# Designing a minibinder against the glycine cleavage system H protein

The starting design was an 86-residue helical minibinder that faced its target, a bacterial glycine cleavage system H protein, with helices 1 and 4. All structures and binding outcomes described here were computed, and none was measured.

Target sequence: MRPRWPGPRTTPSGSARCCRVPPAPSGRPASGNVRTVDTPDDLRYSSDHEWVRVEGGTARMGITDYAQDALGDVVFVQLPSAGAAVTAGSSISEVESTKSVSEIYAPVTGTVVEVNDELADQPQHLNEDPYGDGWICVIELADRGEVDRLLDAEGYRKLVDD

Starting binder sequence: PPSPREEIREDIENLKKLIRKMLRMKSVTEEQKEVLEMMLDLLENGGGFEKRFEKIEERIEELKDDFNTKRIYSYYKYMKKLLRAQ

Modelled complex:
């Protein structure tokens, strides 16, 4: 069983194994420049730090600004294959950073219909533009109701702030 | 917090760890291992790295086009970024 993002009171295991994208430390910004974590209001979010933009019967997805910040510099992205069937909560991709290796999980169930092949050559797009050029794949939805059960921006901000 | 120079040194050490981990994978071919070893040597003994980038790029182009080669190329691009920022 793969570990999930720790909840507010769950610590990562002492194994030091990379599992999910770790949350950023709570409290103060990490750098000398004040950096506000961006959580667009028009997206849906998983508790595993994936974002979803719904366009008709499809869901475009990626990782959140919070998640890319916690990862640090991304050096490699193992992308899913177009045509692959995916199940909500299953690992679909792997991101390697200088700090860790983390799995990316499907936020919804369906079929991958498009993959951002530029991330193979430009993995830093996950850091620089996580909601734009950093998109990972598009999933044709098997069940639109799954999107309705994802967090809105307010719910996601509460998750990462507390 | 670490200085920018200290962060680059740490990032270099972490990239070396990734390369060493990949060198232990059963799926990595001998030709791929040779390129990873050239990269590791450059990270450890980094003088004159710009000229050595050209040779590494030539060797990467000769590799079979699989996931391991894509990973090697991504590590290589990140290595160039780190060494140029030093």
């Amino acid at each position: 069983m793969r570990p999930r993002w720790p909840g507010p009171r769950t610590t990562p295991s002492g194994s030091a194994r990379c599992c999910r994208v770790p949350p950023a430390p709570s409290g103060r910004p990490a750098s000398g420049n004040v950096r506000t974590v961006d959580t667009p209001d028009d997206l849906r979010y998983s508790s595993d730090h994936e974002w979803v933009r719904v366009e008709g019967g499809t869901a475009r997805m990626g990782i959140t600004d919070y998640a890319q910040d916690a990862l640090g510099d991304v050096v490699f992205v193992q992308l899913p294959s177009a045509g692959a069937a995916v199940t909500a909560g299953s690992s679909i991709s792997e991101v390697e950073s200088t700090k860790s290796v983390s799995e990316i999980y499907a936020p919804v169930t369906g079929t991958v219909v498009e993959v951002n092949d530029e991330l193979a050559d430009q993995p830093q797009h996950l850091n620089e533009d996580p909601y734009g050029d950093g998109w990972i794949c598009v999933i044709e939805l098997a069940d639109r109701g799954e999107v309705d059960r994802l967090l809105d921006a307010e719910g996601y901000r509460k998750l990462v702030d507390d | 917090p670490p200085s920018p120079r200290e962060e680059i040194r740490e990032d270099i050490e972490n990239l070396k760890k990734l390369i060493r981990k990949m060198l232990r994978m059963k799926s990595v071919t001998e030709e791929q291992k040779e390129v990873l070893e050239m990269m590791l040597d450059l990270l450890e003994n980094g003088g004159g790295f710009e000229k050595r980038f050209e040779k590494i790029e030539e060797r990467i182009e000769e590799l079979k086009d699989d996931f391991n080669t894509k990973r090697i190329y991504s590590y290589y691009k990140y290595m160039k970024k780190l060494l140029r920022a030093q």

On binder helix 1, D11 and N14 rested against target loop residue T98. N14 also hydrogen-bonded to its backbone, while D11 lay near the like-charged target D73.

On helix 4, R71 and S74 leaned on target F76, with R71 forming a salt bridge to target E96. Binder Y75 covered target V75 and hydrogen-bonded to E96. Binder S74 and K77 hydrogen-bonded to the backbones of target A120 and D121, respectively. Binder Y78 sat against target D73, V75 and T98, with a hydrogen bond to D73.

## Step 1. Y78->F

With Y78->F, the binder's predicted hold on the target was essentially unchanged. Removing the hydroxyl on helix 4 cost the hydrogen bond to target D73, but the ring still lay against D73, V75 and T98. This suggested that the ring mattered more than the hydroxyl. The starting design remained the best so far.

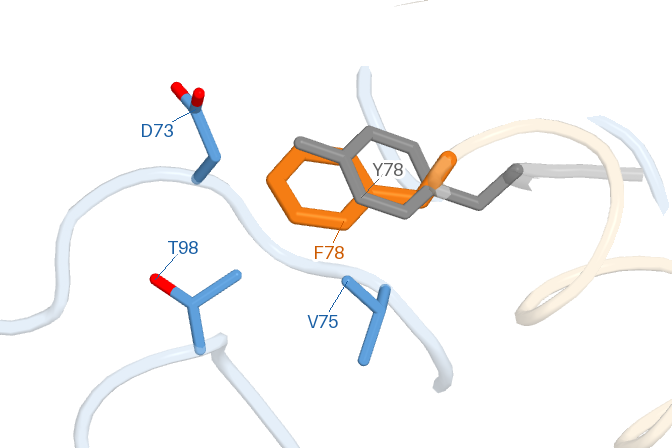
Y78->F beside target D73, V75 and T98, with the old side chain gray, the new one orange and target residues blue. Only one of the repeated predictions is pictured each time, with dashes for its possible hydrogen bonds; the description keeps to bonds found in a majority of the models.

## Step 2. K70->P, Y75->W, K77->A and Y78->D

Relative to the starting design, K70->P, Y75->W, K77->A and Y78->D together made the predicted interaction weaker. The variant had no reliable placement on the target. Proline could have disrupted helix 4, tryptophan could have crowded target V75, alanine lacked lysine's hydrogen-bonding group, and aspartate might have repelled target D73. No single mutation could be blamed, and the set was dropped.

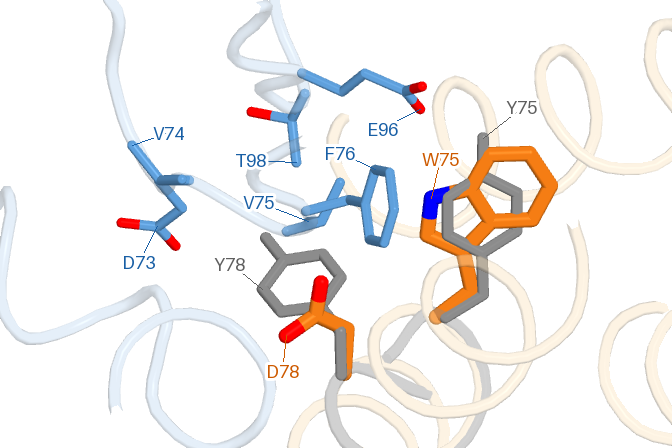
Y78->D and Y75->W laid onto the earlier pose, near target D73, V75, F76, E96 and T98.

## Step 3. Y78->W

Y78->W weakened predicted binding and was discarded. No dependable pose emerged, so the new contacts were unknown. Since tyrosine and phenylalanine both fitted against target D73, V75 and T98, the larger indole was perhaps too bulky.

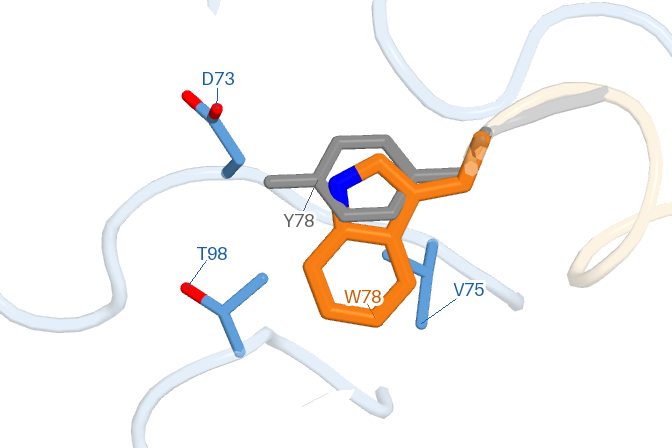
Y78->W laid onto the earlier pose, beside target D73, V75 and T98.

## Step 4. D11->E

Per the model, D11->E probably left recognition of the target intact. The longer side chain on helix 1 added a hydrogen bond to target T98, which binder L18 now also contacted. However, a negative charge still sat near target D73. The mutation was not kept.

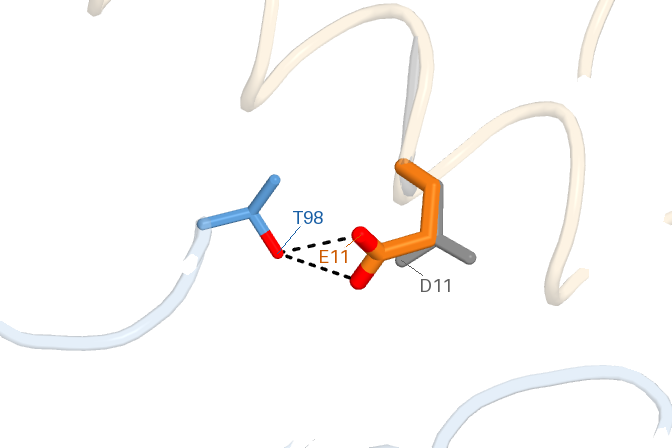
D11->E near target T98, with the old binder laid onto the new pose.

## Step 5. F67->I

In simulations of the complex, the F67->I variant was predicted to bind more favorably than the starting design. On helix 4, phenylalanine had only grazed target F76, whereas isoleucine settled against it. The compact, branched side chain apparently fitted that ring better. This became the best design so far.

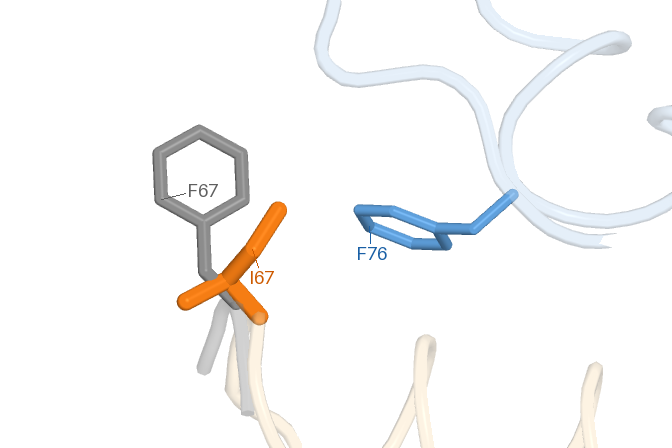
F67->I beside target F76.

## Step 6. K21->A, I67->Y, K77->F and Y78->F

With K21->A, I67->Y, K77->F and Y78->F, the predicted hold loosened. The binder shifted, and Y67 merely brushed target F76 and L79. F77 lay against target Q124, giving up lysine's hydrogen bond to the D121 backbone. F78 kept the ring's contacts, and position 21 had no lasting contact before or after. The losses at 67 and 77 were plausible causes, though neither was isolated. The set was dropped.

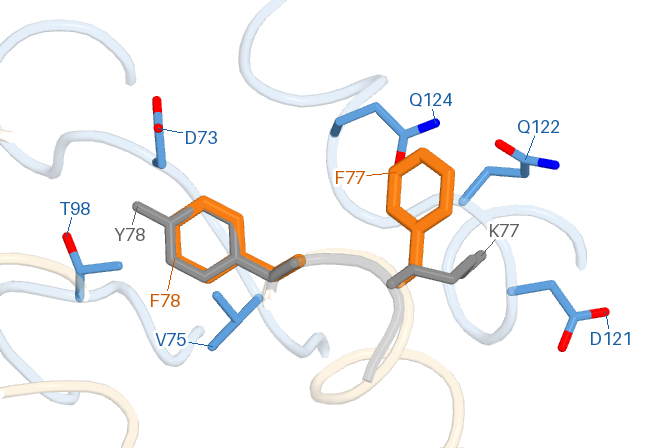
Y78->F and K77->F with target D73, V75, T98, D121, Q122 and Q124.

## Step 7. Y75->H

Relative to the best design so far, Y75->H made the predicted interaction weaker, and the placement became uncertain. Tyrosine on helix 4 had both covered target V75 and hydrogen-bonded to E96. Shorter and more polar, histidine probably could not do both jobs. Tyrosine stayed.

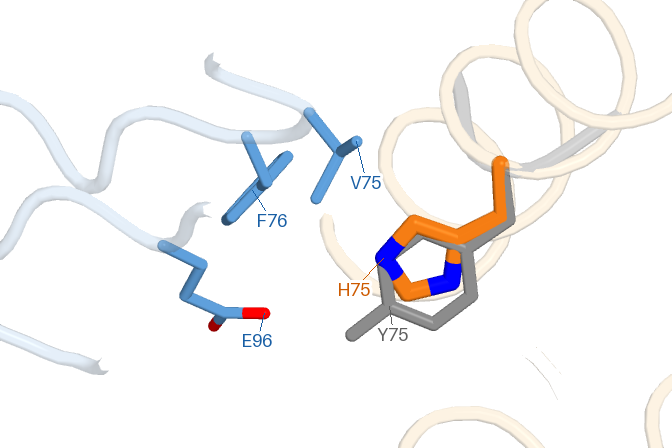
Y75->H laid onto the earlier pose, near target V75, F76 and E96.

## Step 8. K21->R

K21->R strengthened predicted binding. Lysine on helix 1 had made no persistent contact, but arginine formed a salt bridge with target E96, and binder I67 gained contact with target Q78. Both side chains are positive, so arginine's reach and broad guanidinium group likely made the difference. The mutation was carried forward.

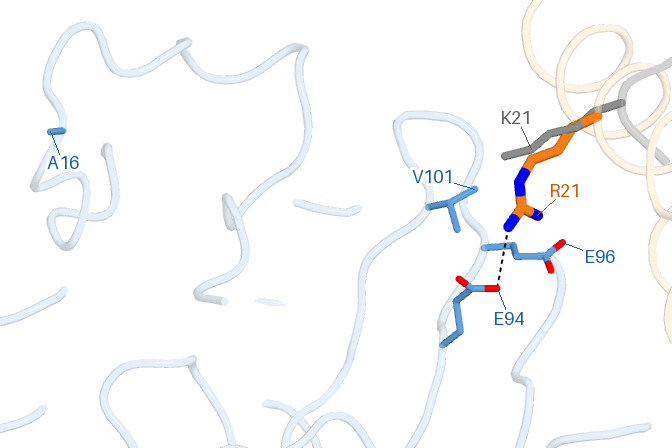
K21->R near target A16, E94, E96 and V101.

## Step 9. R21->F

Per the model, R21->F impaired recognition severely, leaving no trustworthy pose. Phenylalanine could not form the salt bridge to target E96. Because lysine had managed without that bridge, a bulky nonpolar ring beside an acidic surface probably carried a further cost. Arginine stayed.

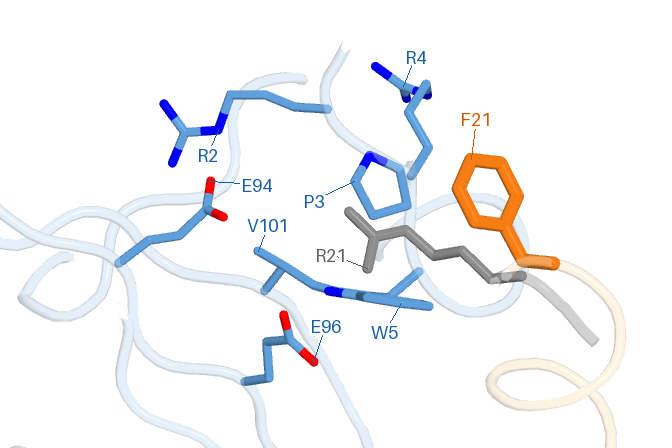
R21->F with target R2, P3, R4, W5, E94, E96 and V101.

## Step 10. S74->N

In simulations, the S74->N variant was predicted to bind less favorably than the best design so far. Asparagine on helix 4 kept the hydrogen bond to the target A120 backbone and reached P123. Binder L18 and K70 gained contacts too, and D11 no longer sat close to target D73. However, binder I67 lost target Q78, and K77 lost its hydrogen bond to the D121 backbone. The larger side chain may have nudged the helix out of place. Serine stayed.

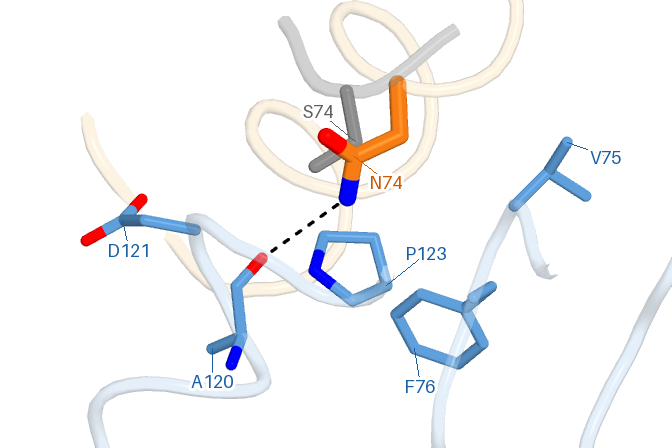
S74->N among target V75, F76, A120, D121 and P123.

## Step 11. D11->K, D65->G, K70->R and Y78->F

With D11->K, D65->G, K70->R and Y78->F, the predicted hold tightened. The pose moved, and K11 replaced the like-charge pairing at target D73 with a salt bridge. Where K70 had only skimmed target F76, R70 lay against W5 and bridged to D121. Loop residue G65 lightly touched target W5 and P6, and F78 kept the ring's contacts. Better charge matching was a plausible explanation, but no mutation could take sole credit. All four were carried forward.

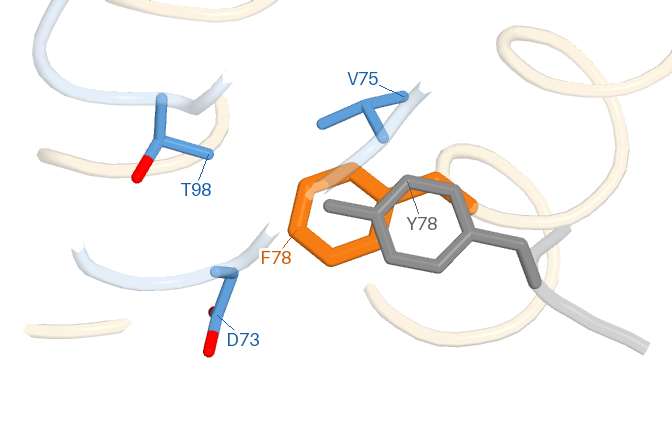
Y78->F beside target D73, V75 and T98.

## Step 12. L18->E

Relative to the best design so far, L18->E made the predicted interaction much weaker, with no credible pose. Leucine on helix 1 had only lightly contacted target V75, S97 and V101. Even so, a carboxylate near those valines, and near acidic E96, was probably costly to shield from water. Leucine stayed.

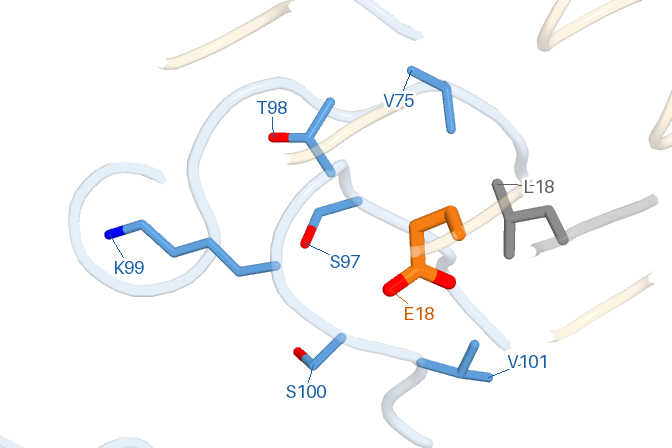
L18->E near target V75, S97, T98, K99, S100 and V101.

## Step 13. D66->N

D66->N left predicted binding about the same. Aspartate in this binder loop had just brushed target W5, and asparagine made no lasting contact. Charge seemed to matter little at this peripheral position, and the mutation was not kept.

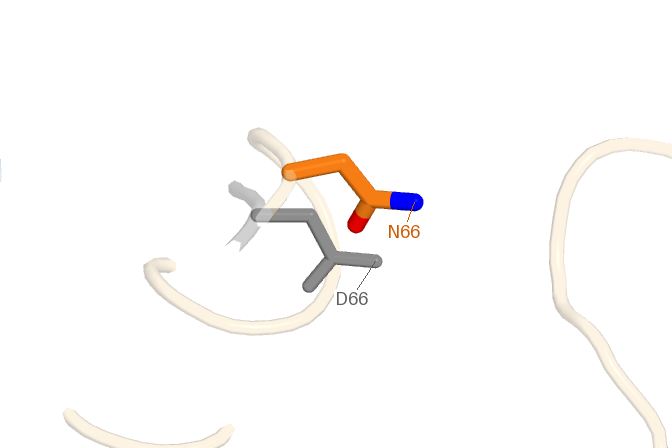
D66->N, with no target residue close enough to be drawn.

## Step 14. R70->Y

Per the model, R70->Y probably impaired recognition. Tyrosine on helix 4 lay against target W5 and F76, and binder K11 came to rest against D73, but the salt bridge to target D121 was gone. Aromatic contact apparently did not repay that loss. Arginine stayed.

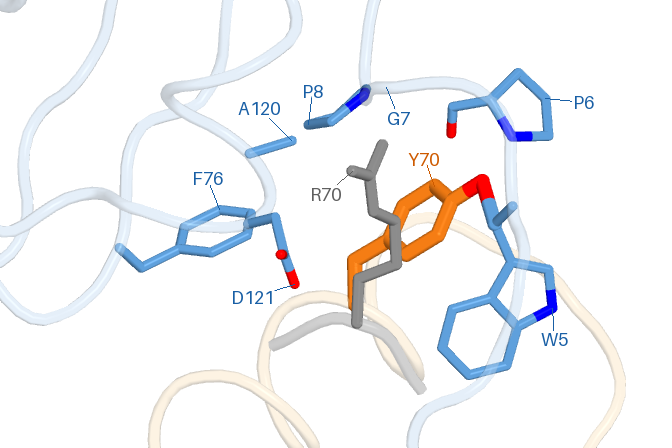
R70->Y near target W5, F76, A120 and D121.

## Step 15. N14->G

In simulations, the N14->G variant was predicted to bind far more favorably than the best design so far, and it was kept. Glycine gave up the hydrogen bond to the target T98 backbone and scarcely touched that residue. Meanwhile, binder K11 settled against target D73, and L18 against V75. Removing the side chain may have let helix 1 approach more closely, outweighing glycine's usual cost to helix stability.

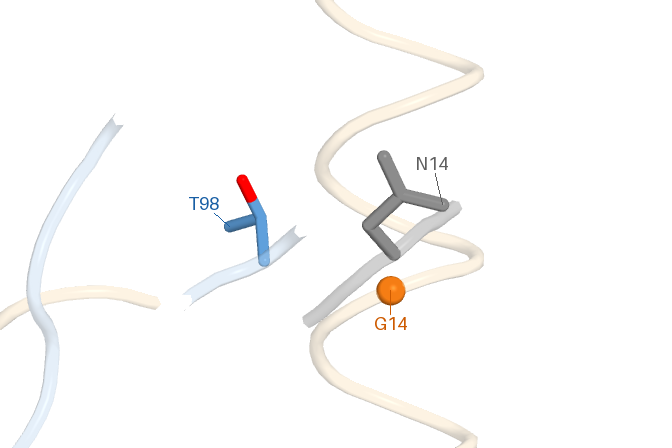
N14->G beside target T98.

## The final design

The design from step 15 was the best overall, with a confidently modelled interface and far better predicted binding than the start. It carried D11->K, N14->G, K21->R, D65->G, F67->I, K70->R and Y78->F.

Final binder sequence: PPSPREEIREKIEGLKKLIRRMLRMKSVTEEQKEVLEMMLDLLENGGGFEKRFEKIEERIEELKGDINTRRIYSYYKFMKKLLRAQ

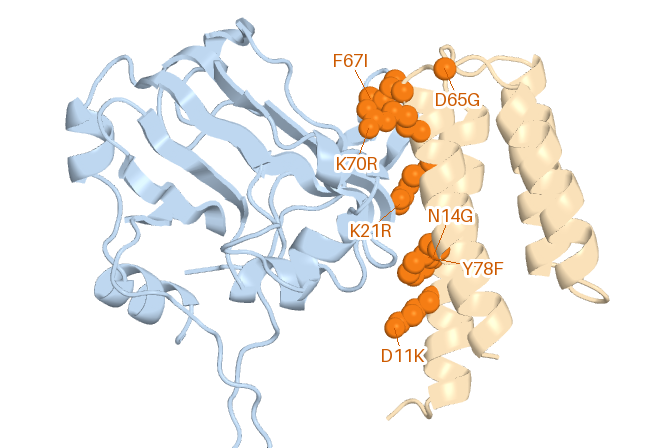
The final complex, with the target pale blue, the binder pale orange and side chains that differ from the start as orange spheres.

## What this target wants from a binder

The predictions favored well-fitted nonpolar side chains over the target's strands. Binder I67 lay against target F76 and Q78, and L18 against V75 and E96. Binder Y75 covered target V75 while hydrogen-bonding to E96. Position 78 accepted phenylalanine or tyrosine against target D73, V75 and T98.

Around that center, they favored positive side chains facing the target's acids. Binder K11 paired with target D73, R70 with D117 and D121, and R71 with E96, while K77 hydrogen-bonded to the D121 backbone. Arginine was also preferred at 21, although in the final model it rested on target V101 rather than bridging to E96.

Small residues did best at binder positions 14 and 74, with glycine facing target T98 and serine finally hydrogen-bonding to the V75 backbone. The predictions argued against glutamate at 18, phenylalanine at 21, tyrosine at 70, asparagine at 74, histidine at 75 and tryptophan at 78.